The surface covered by this binder lay on a bacterial transcriptional regulator of the Crp/Fnr family. It combined helices bearing leucines and charged side chains, a short stretch of strand, and a C-terminal tail rich in acidic and aromatic residues. The binder was a nanobody, numbered here sequentially along its chain, as was the target. All structures were computed, and each change in binding reflects a model's judgment of the interface, not a measurement.

Target sequence: MNISLLARDRAFAPITNFTRRSYLPLRRDALWLIKTGVVRTLTVLEDGTAVTLGLWGEGDIVGRVLSQANPYQIECLTPVEATLIPEQNWSEVTQAMLLHMQRSEEFIEILHYKQAESSLLRLFGWLAKRFGQEVEQGKRIDLRLTHQDIADIIGLTRVTVTRLLNEFKRLGVIQRQERQFVVMQDRDPYWHYEI

Starting nanobody: EVQLVESGGGLVQPGGSLRLSCAASGRTALIKSIGWFRQAPGQEREFVALIRILGDSTDYSDSAKGRFTISRDNAKNTVYLQMNSLKPEDTGVYFCAAKPWKKKRFSYWGQGTQVTVSS

A model of the two together, with the target as the first chain:
């Protein structure tokens, strides 16, 4: 059972709309439930470097109280619909809190791959699983991520990300459709495989 | 380059189980899918099972479906084939193979591990 979908279906507070690249207000007395769209949580290091702490979509909760990072920001990567879950209702979203911790660990695991190619590949697989829609050639990631956005997510330079993405396009790992990435997948039956 | 090393083969009684391992090393980002093939004496290699590295979707041959399970561990550099309800006709050398992204062929092969199912 998808715990995030159950939390998404609850009617807590009025839905608030946010535009792409805007920020959700920080509340100490409430959590945000994402109804549609995708946000990232981030901090800024002493040298001004943005560090992505996580990516969160439909059914996820986010909020100031879930992090000790300082500064802490919740940025919309798409248009977002979200609703507040006041503190008195937090017991109703315990499963979403557990999922939040599990997804945080998945994200950390991606960042610890030894090779940049492997880390980027795993990031695309993870994005496709979480935010992808089925298309004829594979899964289209329903996000418009810049090369800088990806760099901030996995801790590489923009130049390195650009080089690796070009390699992935050349290798047939990904392609672009309408400014979104498609992670390519085999659709053929196994008897079409050549030895 | 990519290197594949199988392990876990052996002698087992009919109805028994074995778990084969395929350790992948080298530039593993080149790999689209990893599969298991087997070869009995005097026979051509035949497909057993495949797992796709992105998304973990799987395919099975008709003879493997329902009895064998291909999986990948959290380390993501090792692919397993859990073989249950083994029969004498499952006897053979089991090979791990990897298919690169732009190739139609399984281009990287391990040396194989022997599986023998007999009384």
């Amino acid at each position: 059972m998808n715990i995030s979908l159950l939390a998404r279906d609850r009617a807590f507070a009025p839905i608030t709309n946010f535009t792409r690249r805007s920020y959700l207000p920080l509340r100490r007395d409430a959590l945000w439930l994402i109804k549609t769209g995708v946000v990232r949580t981030l901090t800024v290091l002493e040298d001004g470097t943005a560090v992505t702490l996580g990516l969160w979509g439909e059914g996820d909760i986010v909020g100031r109280v879930l992090s000790q990072a300082n500064p802490y920001q919740i940025e919309c990567l798409t248009p977002v619909e979200a609703t507040l879950i006041p503190e008195q209702n937090w017991s109703e979203v315990t499963q979403a809190m557990l999922l939040h911790m599990q997804r945080s660990e998945e994200f950390i695991e991606i960042l610890h791959y030894k090779q940049a190619e492997s880390s980027l590949l795993r990031l695309f697989g993870w994005l496709a699983k979480r935010f992808g829609q089925e298309v004829e050639q594979g899964k289209r990631i329903d996000l418009r991520l810049t090369h800088q956005d990806i760099a901030d997510i996995i801790g590489l330079t923009r130049v390195t990300v650009t080089r690796l993405l070009n390699e992935f396009k050349r290798l047939g790992v990904i392609q672009r459709q309408e400014r979104q990435f498609v992670v390519m997948q085999d659709r053929d039956p196994y008897w079409h495989y050549e030895i | 380059e990519v290197q594949l090393v199988e392990s876990g083969g052996g002698l087992v009684q009919p109805g028994g189980s074995l778990r084969l391992s395929c350790a992948a090393s080298g530039r593993t980002a080149l790999i689209k899918s990893i599969g298991w093939f087997r070869q009995a004496p005097g026979q051509e290699r035949e497909f057993v099972a495949l797992i796709r590295i992105l998304g973990d979707s799987t395919d099975y041959s008709d003879s493997a479906k329902g009895r064998f399970t291909i999986s990948r561990d959290n380390a993501k550099n090792t692919v397993y084939l859990q073989m249950n309800s083994l029969k004498p006709e499952d006897t053979g050398v089991y090979f791990c193979a990897a298919k690169p992204w732009k190739k139609k062929r399984f281009s990287y092969w391990g040396q194989g591990t022997q599986v023998t199912v007999s009384s």

At the start, CDR1 lay against the target's helices, CDR2 reached from target L121 to the tail, and CDR3 ran from target R170 to E194. Framework aromatics covered target Y190 and I195. Each candidate was made from the working design, the best so far, and compared with it.

The first candidate combined G26K in CDR1 with L50Q and R52K in CDR2, and it was predicted to be a looser binder than the working design. G26 had only grazed target Q115, whereas L50 had packed against target Y193, and R52 had rested on target D186 and hydrogen-bonded to Y193. The model could not place the variant reliably, and no single substitution could be blamed.

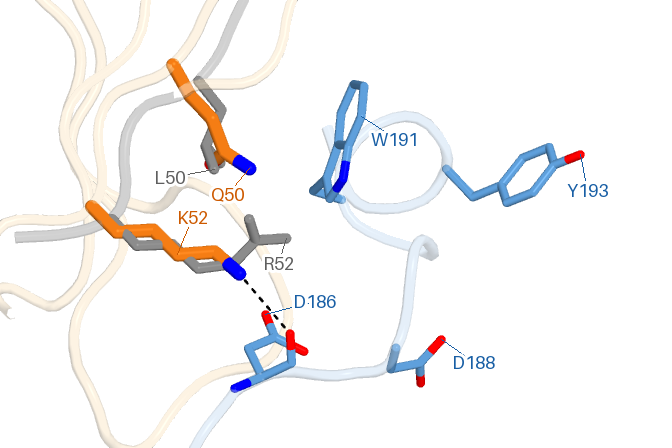
R52K and L50Q near target D186, D188, W191 and Y193, with old side chains in gray, new ones in orange and target residues in blue. In every panel, a dashed line is a polar contact in that particular model; the text counts only contacts that most of the models share.

With S57R in CDR2 and K102S and K103Q in CDR3, predicted binding deteriorated. Of the three original residues, only K102 had held steady contacts, lying along target R170, L171 and G172 and hydrogen-bonding to the R170 backbone. Serine may have been too short to do the same, but the substitutions came together and left no dependable pose to inspect.

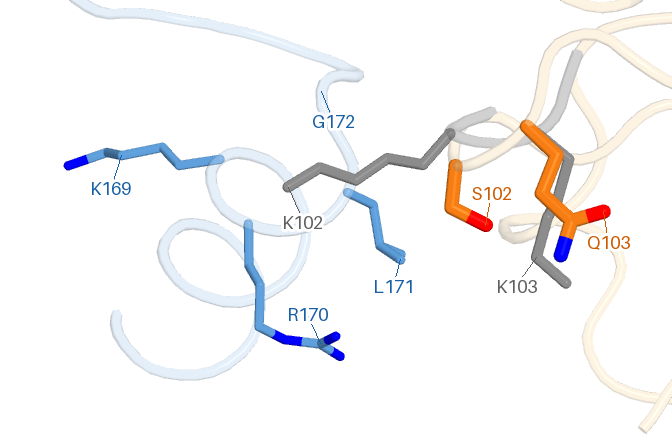
K102S and K103Q near target K169, R170, L171 and G172.

In the L50D variant, the modelled interaction with the target was weakened. This CDR2 leucine had packed against target Y193, and the aspartate variant had no trustworthy placement. A carboxylate is costly to shield from water and probably made a poor neighbor for an aromatic ring on an already acidic tail.

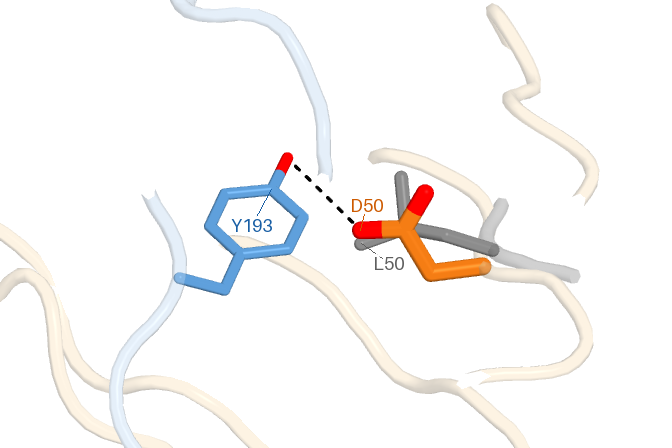
L50D beside target Y193.

L54T, also in CDR2, lowered the predicted affinity. The leucine had sat against target L121, and the variant's pose was uncertain. Threonine, being shorter and partly polar, plausibly offered too little hydrocarbon to that helix.

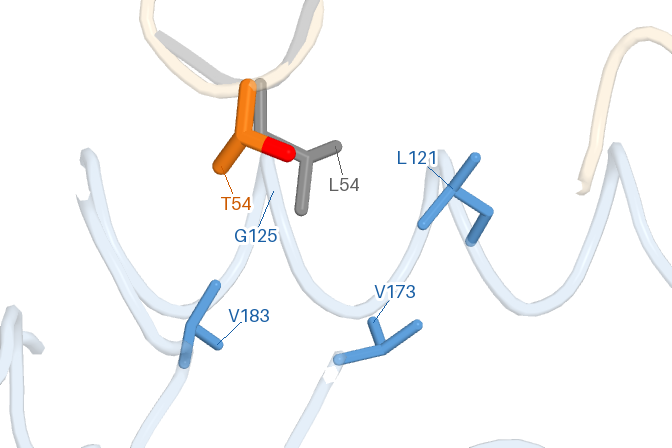
L54T, laid onto the earlier design's pose, with target L121, G125, V173 and V183.

The next candidate carried K32R in CDR1 and was expected to bind about as tightly as the working design. Lysine had formed a salt bridge with target D186, whereas arginine merely brushed target M184, Q185 and D186. Elsewhere, binder K99 and R105 gained contacts with the tail and binder D59 lost a hydrogen bond, changes that may have balanced out. K32 was retained.

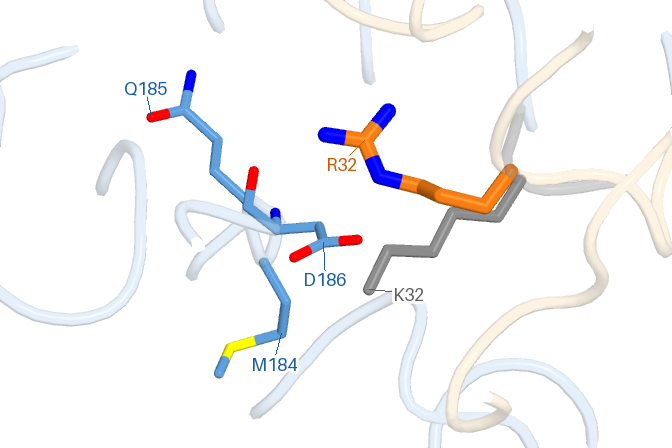
K32R beside target M184, Q185 and D186.

With I53Q in CDR2, computed binding improved greatly. Isoleucine had scarcely reached target R122. Glutamine packed against target L121 and R122 and hydrogen-bonded to R122 through both side chain and backbone, while binder W101 also settled against L121. A flexible side chain ending in an amide apparently suited this meeting of leucine and arginine, even though the salt bridge from binder K32 lapsed. The candidate became the working design.

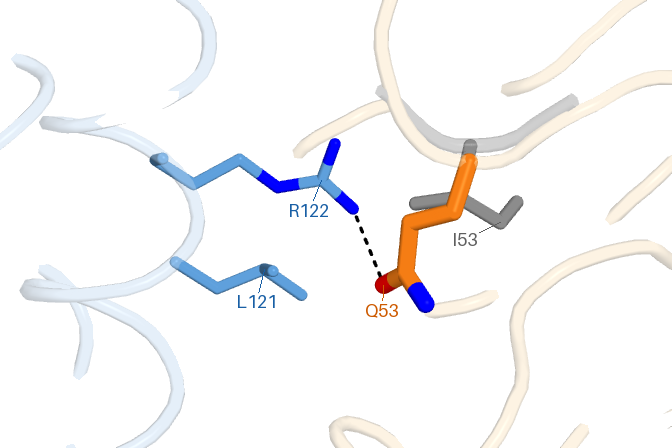
I53Q beside target L121 and R122.

In the L54I variant, the modelled interaction was preserved. Isoleucine kept the leucine's packing on target L121 and G125, reached target V183 and made a backbone hydrogen bond to target Q185. Binder K32 also regained its salt bridge, yet these additions brought no clear benefit, and leucine stayed. Set beside the threonine result, this suggested that the position needed hydrophobic bulk more than one exact shape.

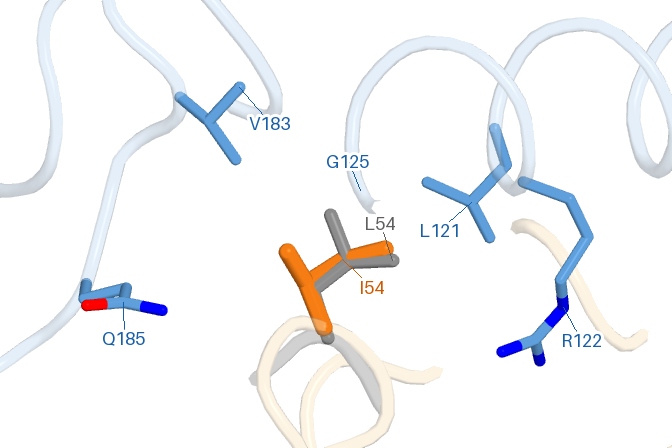
L54I among target L121, R122, G125, V183 and Q185.

Three CDR3 substitutions, K102R, R105Y and F106L, together reduced the predicted affinity. R102 extended its hydrogen bonding across the backbone of target K169, R170 and L171. Y105, however, lacked the arginine's salt bridge to target E194 and its hydrogen bond to the target I195 backbone. L106 still packed on target Y193 but lost the backbone pairing with E194. A loosened hold on the tail was a likely cause, though no substitution was isolated.

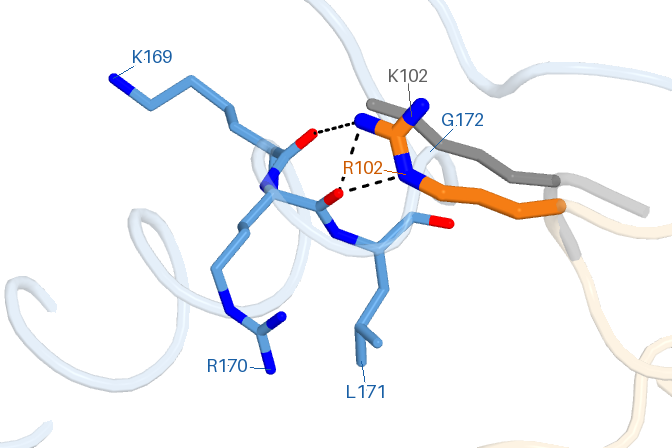
K102R beside target K169, R170, L171 and G172.

A29R in CDR1 gave a candidate predicted to be a far looser binder. Alanine had packed against target E117, and although arginine might have paired with that glutamate, no reliable pose emerged. The site probably lacked room for a long, charged side chain.

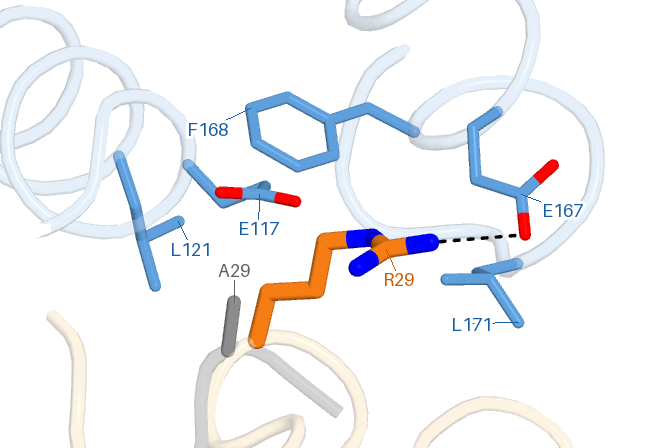
A29R among target E117, L121, E167, F168 and L171.

With K32T, L50M and K104V, one in each CDR, computed binding deteriorated sharply. K32 had packed on target Q185 and D186, and L50 on target Y193. K104 had formed a salt bridge with target D188 and paired its backbone with target E194. Removing two positive charges facing the acidic tail may have mattered, but the variant could not be placed with confidence and the effects could not be separated.

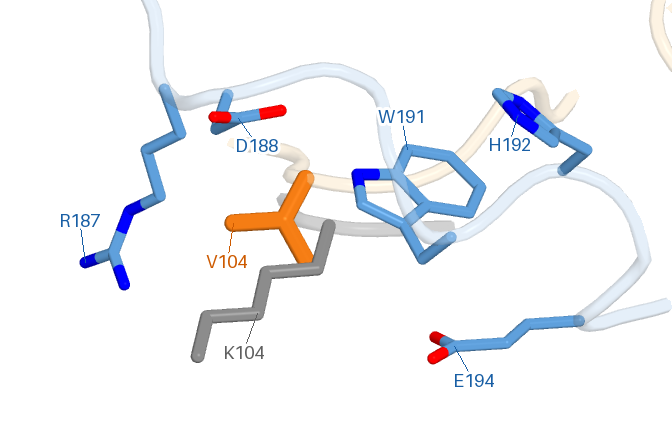
K104V near target R187, D188, W191, H192 and E194.

In the R105K variant, the predicted interaction was essentially unchanged. The CDR3 lysine packed against target E194 and I195 without the arginine's salt bridge or hydrogen bond. Those bonds therefore seemed dispensable when a long, positive side chain remained. R105 was kept.

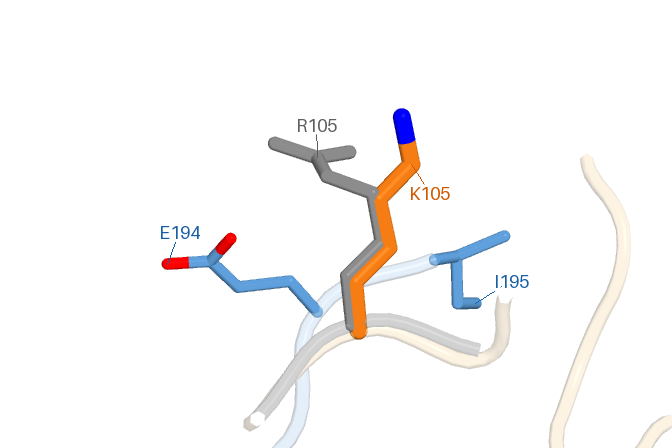
R105K beside target E194 and I195.

A29V improved the predicted affinity. Where alanine had packed only on target E117, valine also reached target S118 and L121, while binder W101 withdrew from L121. A compact hydrophobic group seemed to fill space that could not accommodate arginine. The substitution joined Q53 in the working design.

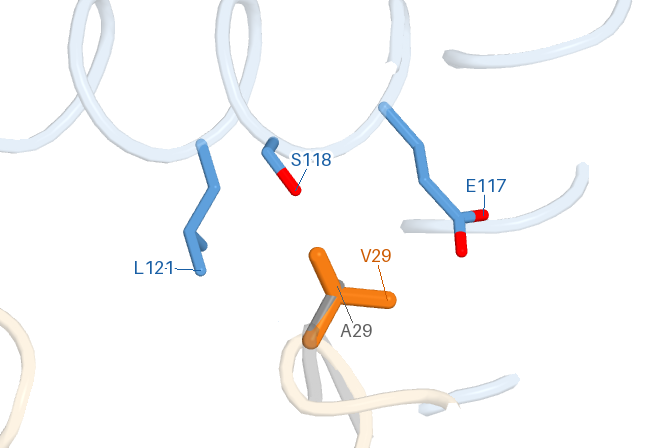
A29V against target E117, S118 and L121.

The candidate bearing L30Y in CDR1 with R52G and D59N in CDR2 was expected to bind about as tightly as the working design. Y30 packed on target L171 as leucine had. G52 gave up the arginine's hydrogen bond to target Y193, while N59 kept its own and added another to the target D188 backbone. New hydrogen bonds elsewhere along the tail may have offset losses at target R122 and E167. None of the three was carried forward.

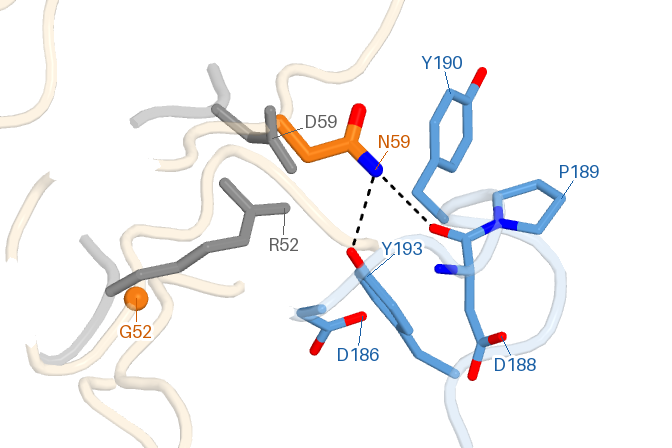
D59N and R52G near target D186, D188, P189, Y190 and Y193.

With S33T in CDR1, computed binding improved. Serine had made no lasting contact, and threonine only skimmed target D186 and Y193, too little to explain the gain directly. The added methyl group may have adjusted how the loops sat: binder L50 now packed on target Y190, L54 reached target V183, and R52 bonded to the target D188 backbone, although Q53 lost its packing. T33 entered the working design.

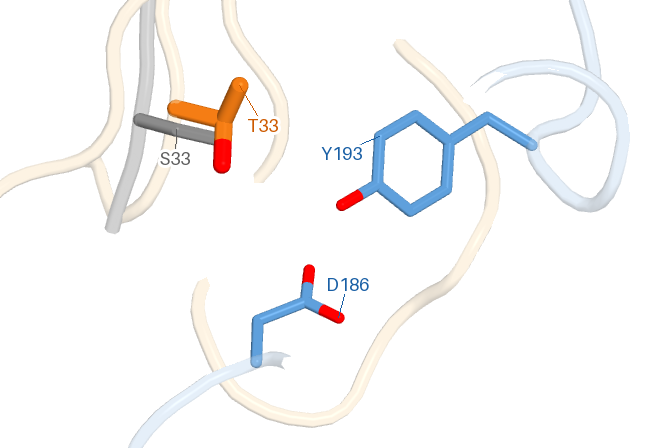
S33T near target D186 and Y193.

In the K99R variant, the modelled interaction was maintained. At this CDR3 position, both side chains formed a salt bridge with target D186 and packed against target Y193. Either long cation appeared to serve, and the working design stayed as it was.

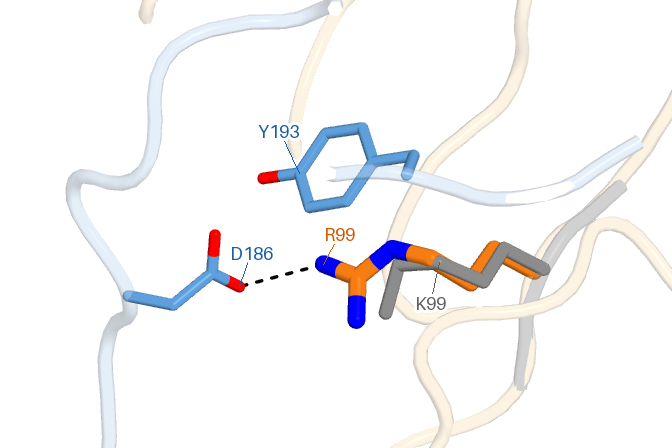
K99R beside target D186 and Y193.

R52P and G55S in CDR2, combined with K99R, raised the predicted affinity. Proline surrendered the arginine's contacts with target D186, D188 and Y193, S55 lightly touched target Q185, and R99 did what lysine had done. Meanwhile binder K32 formed a salt bridge and T33 a hydrogen bond with D186. Since K99R alone had been neutral, a stiffer or reshaped CDR2 was a plausible explanation, though neither of its substitutions was tested singly. All three were carried forward.

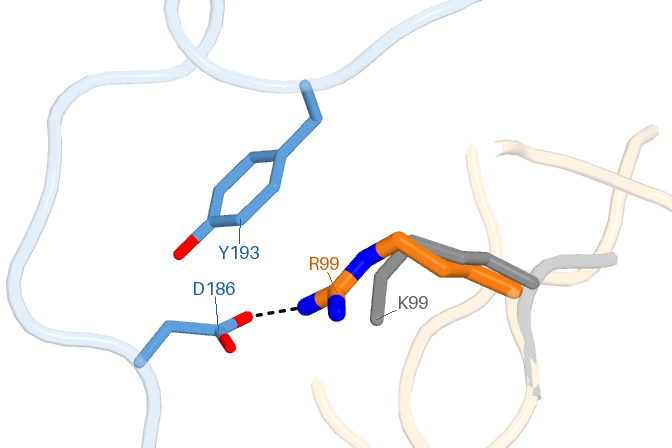
K99R, from the combined variant, beside target D186 and Y193.

R27D in CDR1 produced a candidate predicted to be a looser binder. Arginine had formed salt bridges with target E117 and E167, despite lying near the like charge of target R170. Aspartate made no steady contact, presumably being too short and repelled by the glutamates. R27 was retained.

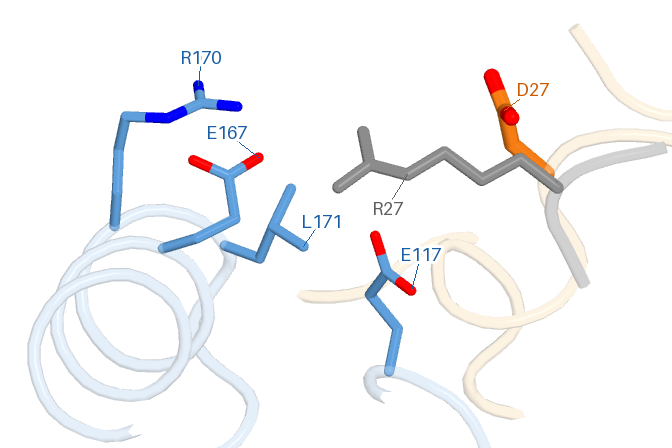
R27D near target E117, E167, R170 and L171.

The best design overall carried A29V, S33T, R52P, I53Q, G55S and K99R. Its interface was modelled with confidence, and it was predicted to bind far better than the starting nanobody.

Final nanobody: EVQLVESGGGLVQPGGSLRLSCAASGRTVLIKTIGWFRQAPGQEREFVALIPQLSDSTDYSDSAKGRFTISRDNAKNTVYLQMNSLKPEDTGVYFCAARPWKKKRFSYWGQGTQVTVSS

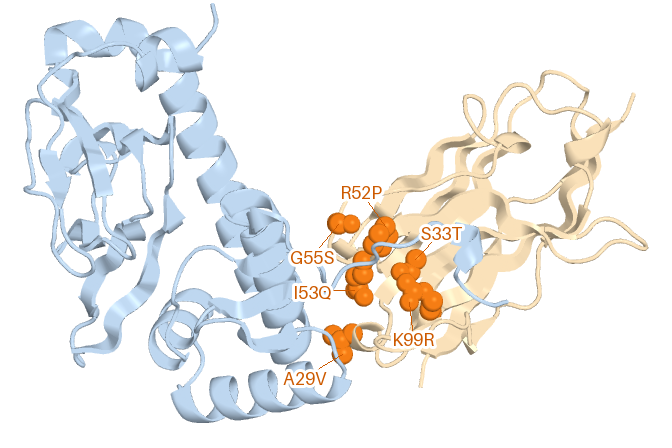
The whole final complex, with the target in pale blue, the binder in pale orange and the side chains that differ from the start as orange spheres.

On the target's helices, the predictions favored close packing around L121 with suitable polar partners nearby. That meant a compact hydrophobe at binder position 29, leucine or isoleucine at 54, arginine at 27 facing target E117 and E167, and glutamine at 53 beside target R122, the largest single gain. Binder L30 and K102 covered target L171, although their contributions were never isolated.

Along the tail, the predictions favored long, positive side chains at binder positions 32, 99 and 105, near target D186 and E194, with lysine and arginine about equal at each. Threonine was preferred to serine at 33, and arginine at 52 proved replaceable in combination with other substitutions. Binder F37, F47, L50, F106 and W109 supplied nonpolar cover for target Y190, Y193 and I195, while K104 and F106 paired their backbones with target E194. The substitutions to avoid were aspartate at binder 27 or 50, arginine at 29 and threonine at 54, and combinations that altered 102 or 104 also fared poorly.